# Editing a nanobody against an actinomycete carrier domain

The target is a carrier domain-containing protein from Actinomycetes.

Target sequence: MGEDEAVALVTTLICRFRKVEASQVPPDADLADTLGFDSLDAAEILAAVHKETGREVEVCSMADLSTVAGIARHLVAAGAGS

Starting nanobody, numbered sequentially along the chain: QVQLQESGGGLVQPGGSLRLSCAASGSIGRIYIMGWYRQVPGKERELVATIDRDGTPDFADSARGRFTISRGNAKNTVYLQMNNLKPEDTAVYYCWSLAYDGELTVTWGQGTQVTVSS

Co-folded model of the target and the binder:
Amino acid sequence: MGEDEAVALVTTLICRFRKVEASQVPPDADLADTLGFDSLDAAEILAAVHKETGREVEVCSMADLSTVAGIARHLVAAGAGS
Amino acid sequence: QVQLQESGGGLVQPGGSLRLSCAASGSIGRIYIMGWYRQVPGKERELVATIDRDGTPDFADSARGRFTISRGNAKNTVYLQMNNLKPEDTAVYYCWSLAYDGELTVTWGQGTQVTVSS
Repeated sequence: MGEDEAVALVTTLICRFRKVEASQVPPDADLADTLGFDSLDAAEILAAVHKETGREVEVCSMADLSTVAGIARHLVAAGAGS
Repeated sequence: QVQLQESGGGLVQPGGSLRLSCAASGSIGRIYIMGWYRQVPGKERELVATIDRDGTPDFADSARGRFTISRGNAKNTVYLQMNNLKPEDTAVYYCWSLAYDGELTVTWGQGTQVTVSS
């Protein structure tokens, strides 16, 4: 899975979760600032990503999950497996 | 999967203190985050505090300075110490966790009532 595909998946899940349009979820925008995301929202998105992909995304810090691009990078790394 | 049980709620006067506990049991696996949210009936839930795997806490503005969060020695229990309680703190308090044991899931407790009234 490439980074662009990962960004698209994460964006899609957030849009479904929050009932918002993709234009409201820029990949580099801080999710707390733009959508009012808190740590619980980020955790729920991670659980949804795992359910969709089967990939274990290890979480060491919630700071890693502040943007769509950040979550997408962790998803790509989890899938690298090689 | 992990199961969560809250305790420590009750009735307290304004300015008082309570300590909430949340015990994780069942198929626990690796717990990445534990935290608390609260809900007044008919309103949206409000995040109160979280503590990550390294023990680093975070707080909502309404709780910062008055509440502390910690993990027990076995790290399967989290505590919320609430000081200088106000009537606005009246709510059902829920523990939640993000954990992995073959599946990454968010789990919620059943809630414990906190009432702050004279």

All structures here, and all verdicts on whether an edit strengthens, weakens or maintains binding, come from computation rather than measurement.

## CDR1 and CDR3 around the target's His50 and Glu56

Round 1 makes two edits in the nanobody's CDR3: tyrosine 100 to lysine and glutamate 103 to threonine. Tyr100 rests against the target's Glu56, and Glu103 grazes the target's His50. The pair is expected to reduce affinity, and the starting design stays. The variant cannot be placed reliably on the target, so its contacts are unknown. Putting a positive charge near a glutamate is apparently no guarantee of a gain.

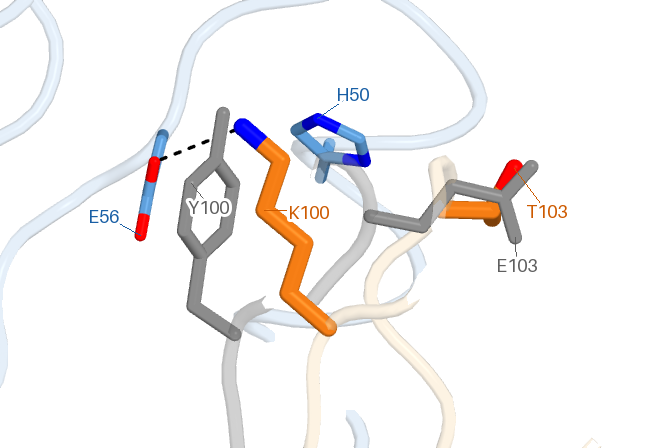
Tyrosine 100 to lysine and glutamate 103 to threonine near the target's His50 and Glu56, with old side chains gray, new ones orange and target residues blue. Dashes in these pictures mark polar contacts in a single prediction; the discussion ignores those that don't recur across predictions.

Round 2 changes tyrosine 32 to valine in CDR1 and threonine 105 to aspartate in CDR3. Tyr32 hydrogen-bonds to the target's Glu56 and lies along its Glu58 and Val59, while Thr105 just brushes the target's Ala47. The variant underperforms in silico and is dropped. Its position is uncertain. Valine lacks tyrosine's reach and hydroxyl, a plausible cost, though the added negative charge may also matter.

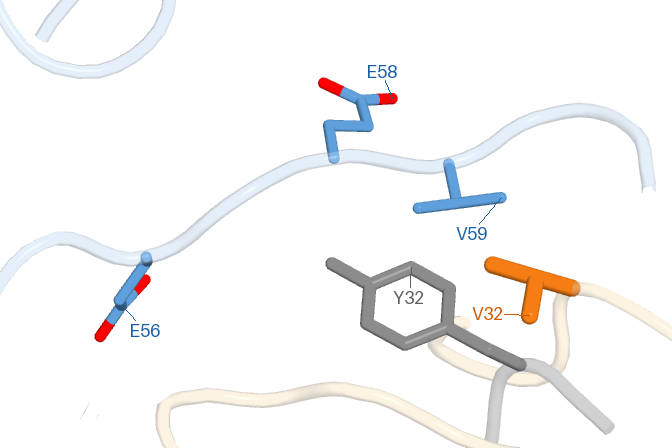
Tyrosine 32 to valine beside the target's Glu56, Glu58 and Val59.

Round 3 changes only leucine 104 to alanine. This CDR3 leucine sits against Leu46, Ala47 and His50 on a target helix. The result is a predicted loss, and the leucine stays. No dependable complex emerges, probably because a lone methyl group cannot cover this largely nonpolar patch.

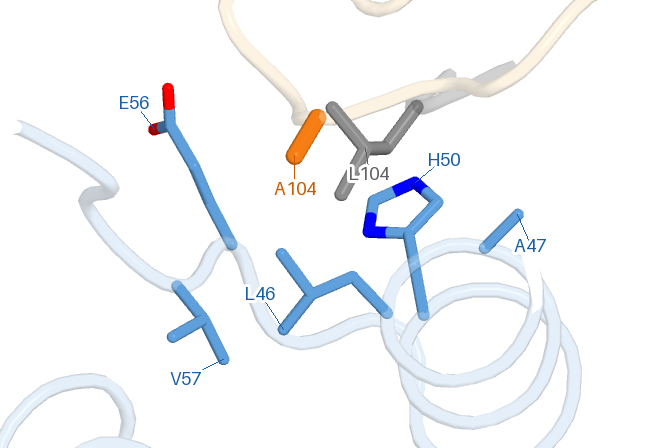
Leucine 104 to alanine next to the target's Leu46, Ala47 and His50.

Round 4 pairs tyrosine 32 to phenylalanine with glutamate 103 to threonine, at the positions touching the target's Glu56–Val59 stretch and His50, respectively. These edits are predicted to destabilize the complex and are discarded. The binding arrangement is again unclear. Phenylalanine keeps the ring but cannot hydrogen-bond to the target's Glu56, which hints that the hydroxyl matters. However, Thr103 also appears in round 1 and could be responsible.

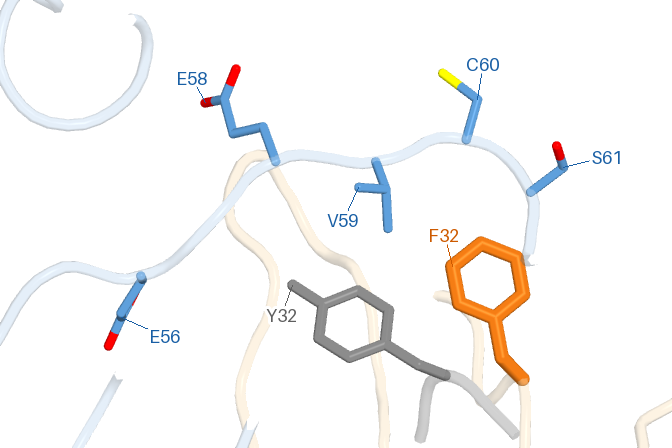
Tyrosine 32 to phenylalanine by the target's Glu56, Glu58 and Val59.

Round 5 changes leucine 98 to valine, where CDR3 meets the target's Ala43. The edit is expected to reduce affinity, so the starting design remains the best so far. The model finds no convincing placement. Valine is also hydrophobic, but it is shorter and branches closer to the backbone, so it may fall short of the helix.

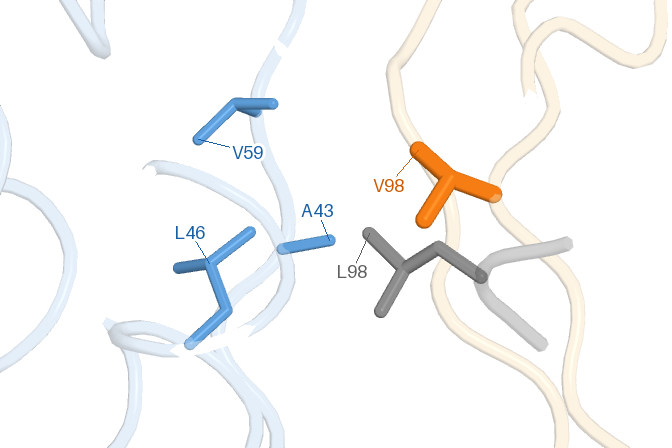
Leucine 98 to valine near the target's Ala43, Leu46 and Val59.

## CDR2 and CDR3 along the helix from Ser39 to His50

Round 6 changes aspartate 58 to glutamate in CDR2, where the aspartate makes no lasting contact with the target. This is a predicted gain, and the variant becomes the best design so far. The nanobody's Glu58 lightly touches the target's Ser39 and Met62. With the charge unchanged, the likely benefit is the reach of one extra methylene, although such light contacts explain little.

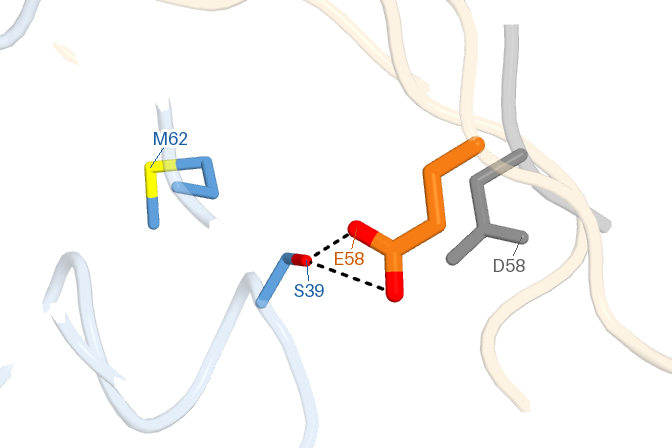
Aspartate 58 to glutamate near the target's Ser39 and Met62.

Round 7 combines threonine 50 to isoleucine in CDR2 with tyrosine 100 to valine and glycine 102 to arginine in CDR3. Thr50 skims the target's Ser39, Tyr100 now lies against its His50 and Glu56, and Gly102 is at the fringe of that histidine. A large loss is predicted, and none of the edits is kept. The variant has no reliable placement. It removes two hydroxyls and a flexible glycine at once, and their effects cannot be separated.

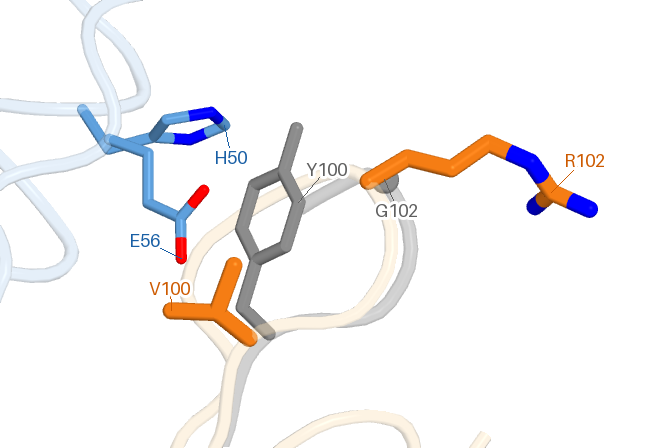
Tyrosine 100 to valine and glycine 102 to arginine near the target's His50 and Glu56, with the variant overlaid on the earlier design's pose.

Round 8 changes tryptophan 96 to methionine and tyrosine 100 to serine, both in CDR3. Trp96 covers the target's Ser39, Leu40 and Ala43, and Tyr100 meets its His50 and Glu56. The pair outperforms the best design so far in silico, and both edits carry forward. Met96 retains only the contact with the target's Leu40, while Ser100 hydrogen-bonds to the target's Glu56.

Elsewhere, the nanobody's Arg30 switches its salt bridge from the target's Glu56 to the target's Glu58, and framework Tyr37 gains a hydrogen bond and packing with the target's Asp38. The nanobody's Ile33 and Arg45 lose touch with the target's Val59 and Leu40, respectively. The smaller side chains may let the nanobody settle differently, but neither edit can be credited alone.

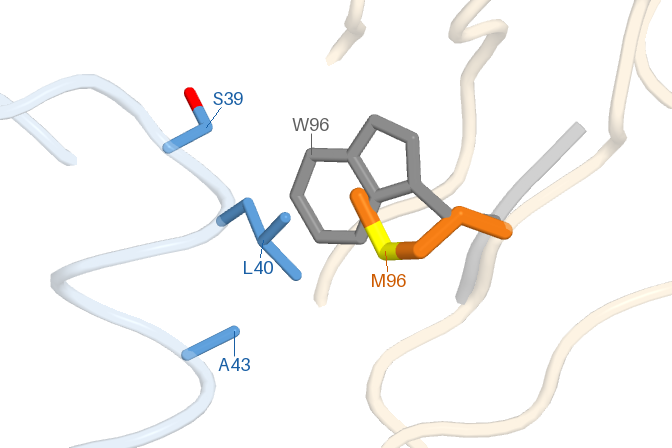
Tryptophan 96 to methionine against the target's Ser39, Leu40 and Ala43.

Round 9 changes glycine 102 to serine, at a CDR3 position that only grazes the target's His50. This is predicted to destabilize the complex severely, and the glycine stays. No trustworthy arrangement is found, and so faint a contact does not explain the loss. Glycine allows backbone angles that other residues disfavor, so the loop's shape may depend on it. That could also account for round 7.

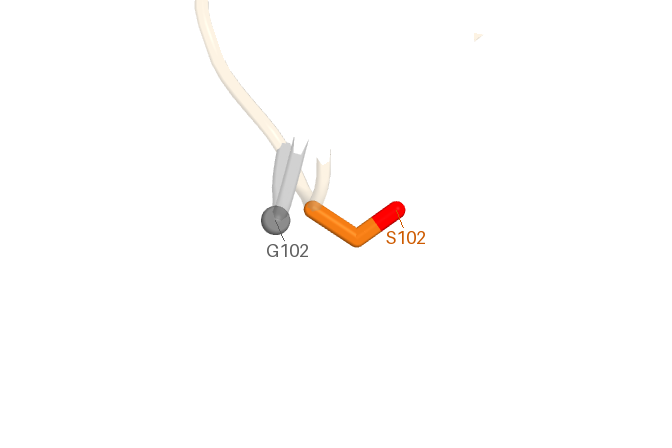
Glycine 102 to serine, with no target residue close enough to be drawn.

Round 10 changes isoleucine 33 to leucine in CDR1, plus leucine 98 to proline and serine 100 to alanine in CDR3. The old residues touch the target's Met62, Ala43 and Glu56, respectively. Together the edits are expected to reduce affinity sharply, and all are dropped. The variant's position is unresolved. Proline removes a backbone hydrogen-bond donor and leucine's reach, and alanine removes the hydroxyl that bonds to the target's Glu56, but the blame cannot be divided.

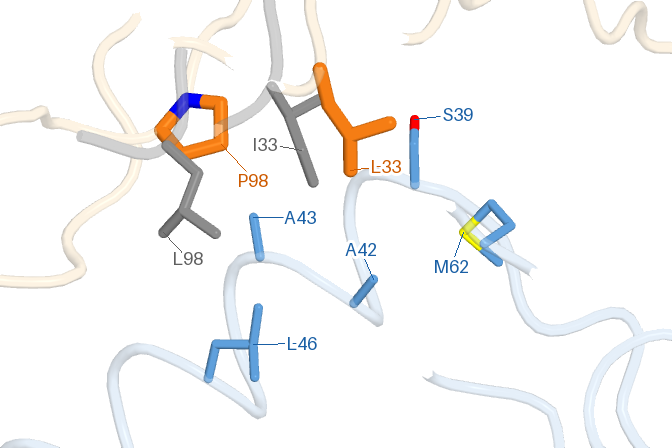
Isoleucine 33 to leucine and leucine 98 to proline near the target's Ala43, Leu46 and Met62.

## The surface between Ser39 and Met62, and its surroundings

Round 11 changes aspartate 52 to tryptophan in CDR2. Asp52 leans on the target's Met62 and hydrogen-bonds to its backbone. The edit is expected to enhance affinity and joins the best design so far. Trp52 hydrogen-bonds to the target's Ser39 and spreads over its Ser39, Ala42, Cys60, Ser61, Met62 and Leu65, while the nanobody's Ile33 loses contact with that methionine. The wider coverage may help, but so may simply removing a negative charge from a partly nonpolar site on an acidic target.

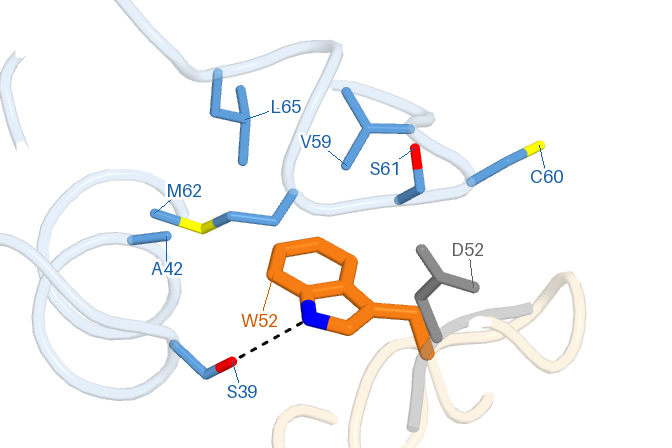
Aspartate 52 to tryptophan among the target's Ser39, Ala42, Cys60, Ser61, Met62 and Leu65.

Round 12 pairs aspartate 54 to serine in CDR2 with leucine 98 to valine. Asp54 sits against the target's Cys60, with a hydrogen bond between their backbones, and Leu98 now touches the target's Ala43 and Leu46. The variant underperforms badly in silico and is set aside. It yields no credible complex. Valine 98 is already unfavorable alone in round 5, so the serine's share is unknown.

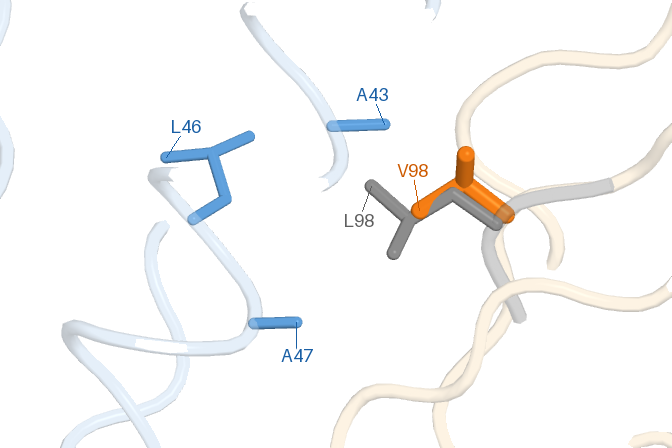
Leucine 98 to valine beside the target's Ala43, Leu46 and Ala47.

Round 13 changes threonine 105 to serine, where CDR3 brushes the target's Ala47. Predicted affinity is essentially unchanged, and the best design so far keeps its threonine. Serine makes the same faint contact, suggesting that threonine's methyl group contributes little.

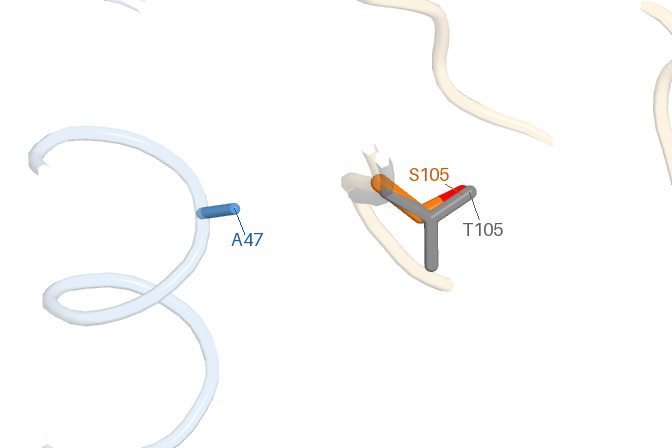
Threonine 105 to serine near the target's Ala47.

Round 14 changes isoleucine 33 to valine. In the current complex, this CDR1 residue rests on the target's Ala43. The edit is predicted to stabilize the complex and is kept. Val33 makes only light contact with the target's Ser39 and Ala43, so added packing does not explain the gain. Losing one carbon may ease crowding near the nanobody's Trp52.

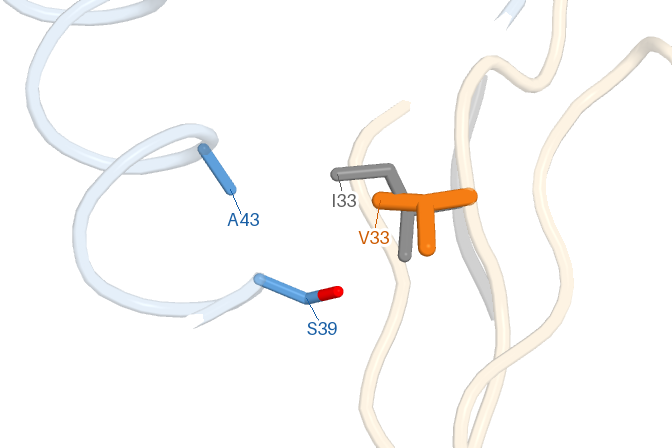
Isoleucine 33 to valine facing the target's Ser39 and Ala43.

Round 15 changes tyrosine 32 to arginine and threonine 50 to histidine. Tyr32 hydrogen-bonds to the target's Glu56 and lies along its Glu56, Glu58 and Val59. Thr50 now fits against the target's Ser39 and hydrogen-bonds to it. The outcome is a large predicted loss, and both old residues stay. The variant cannot be positioned with confidence. Arginine may fail to reproduce tyrosine's flat fit despite the nearby acids, or histidine may be too bulky beside the target's Ser39.

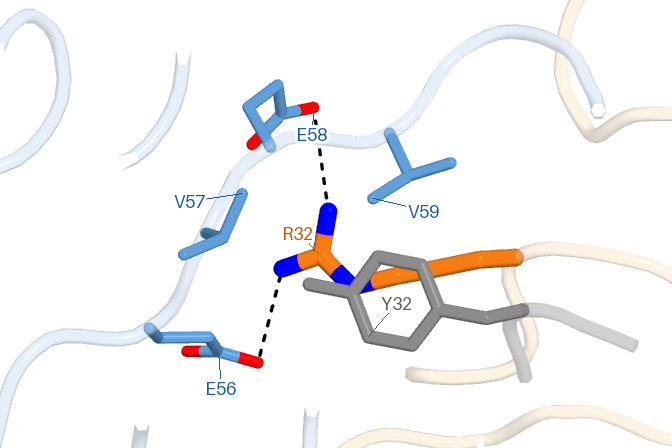
Tyrosine 32 to arginine along the target's Glu56, Val57, Glu58 and Val59.

Round 16 combines glycine 29 to serine in CDR1, arginine 53 to glutamate in CDR2 and aspartate 101 to serine in CDR3. Gly29 and Asp101 have no persistent target contacts. Arg53 hydrogen-bonds to the backbone of the target's Val59, lies against its Cys60 and shares a backbone hydrogen bond with that cysteine. The trio is expected to enhance affinity and gives the new best design so far.

Glu53 keeps only the backbone bond to the target's Cys60, and neither new serine makes a lasting contact. The nanobody's Ser100 regains a hydrogen bond to the target's Glu56, perhaps because a neighboring negative charge is gone. The contacts leave the gain largely unexplained, and no single edit can claim it.

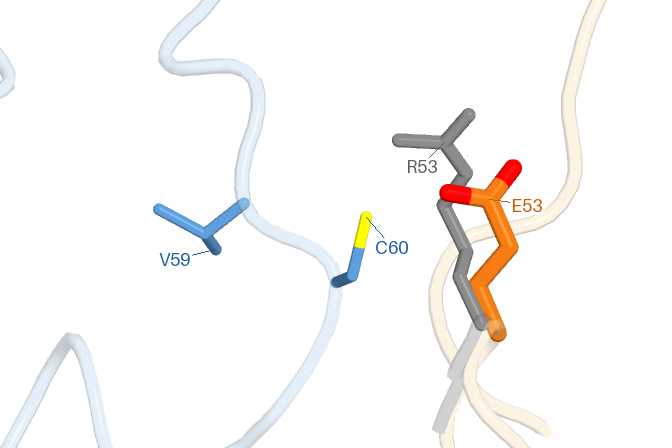
Arginine 53 to glutamate beside the target's Val59 and Cys60.

Round 17 changes tryptophan 52 to serine. Trp52 hydrogen-bonds to the target's Ser39 and spans the surface from there to its Met62 and Leu65. The variant performs about equally in silico, and the tryptophan is retained. Ser52 touches the target's Ser61 and hydrogen-bonds to the backbone of its Met62, whose contact with the nanobody now includes Val33. A small neutral residue thus seems to serve as well as a large one, suggesting that round 11's gain owes something to removing aspartate.

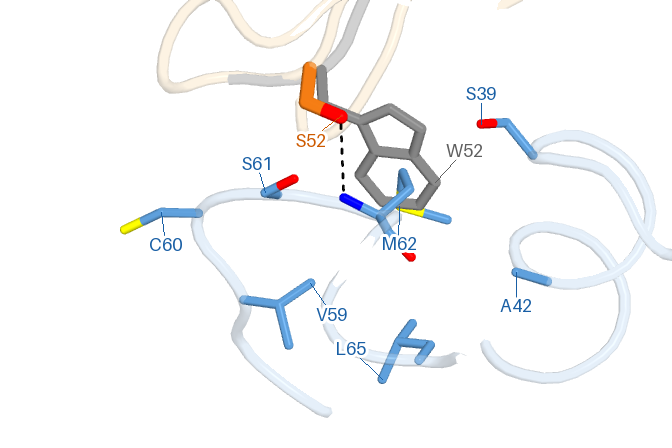
Tryptophan 52 to serine near the target's Ser39, Ser61, Met62 and Leu65.

## The whole interface

The best design overall comes from round 16. It carries Ser29, Val33, Trp52, Glu53, Glu58, Met96, Ser100 and Ser101, and it far outperforms the starting nanobody in silico, with a confidently modelled interface.

Final sequence: QVQLQESGGGLVQPGGSLRLSCAASGSISRIYVMGWYRQVPGKERELVATIWEDGTPEFADSARGRFTISRGNAKNTVYLQMNNLKPEDTAVYYCMSLASSGELTVTWGQGTQVTVSS

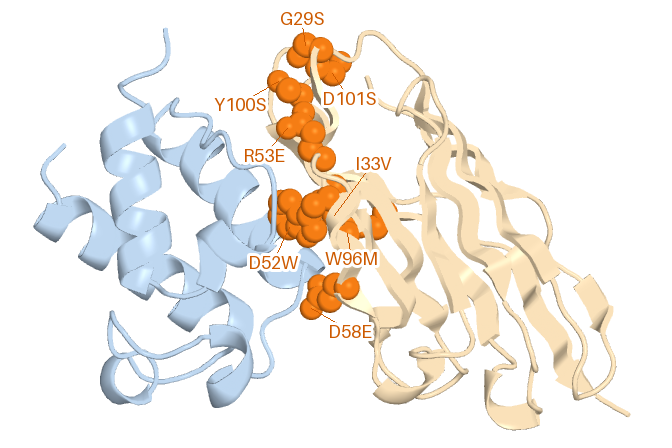
The final complex, with the target pale blue, the nanobody pale orange and side chains that differ from the start as orange spheres.

## What this target wants from a binder

The predictions favor hydrophobic cover along the target's helix. The nanobody's Leu98 meets the target's Ala43 and Leu46, and Leu104 meets its Leu46, Ala47 and His50. Shortening either leucine brings a predicted loss. The nanobody's Val106 lies on the target's Ala43 and Glu44, while Tyr37, Met96 and Trp108 surround the target's Leu40.

Around this core, the predictions favor well-placed polar groups. The nanobody's Tyr32 and Ser100 offer hydroxyls to the target's Glu56, Arg30 pairs with the target's Glu58, and Tyr37 bonds to the target's Asp38. The nanobody's Thr50, Trp52 and Glu58 all hydrogen-bond to the target's Ser39, and the backbone at positions 53 and 54 engages the target's Cys60. Position 52 appears to prefer a neutral residue, large or small, over aspartate, and position 33 prefers valine to isoleucine.

The predictions argue against replacing the nanobody's Gly102, despite its minimal contact. Its Tyr32 and Thr50 also seem best left alone, though they are only ever changed alongside other residues. Finally, positive charge is no shortcut on this acidic target: every variant that introduces lysine or arginine underperforms in silico, although each carries other edits too.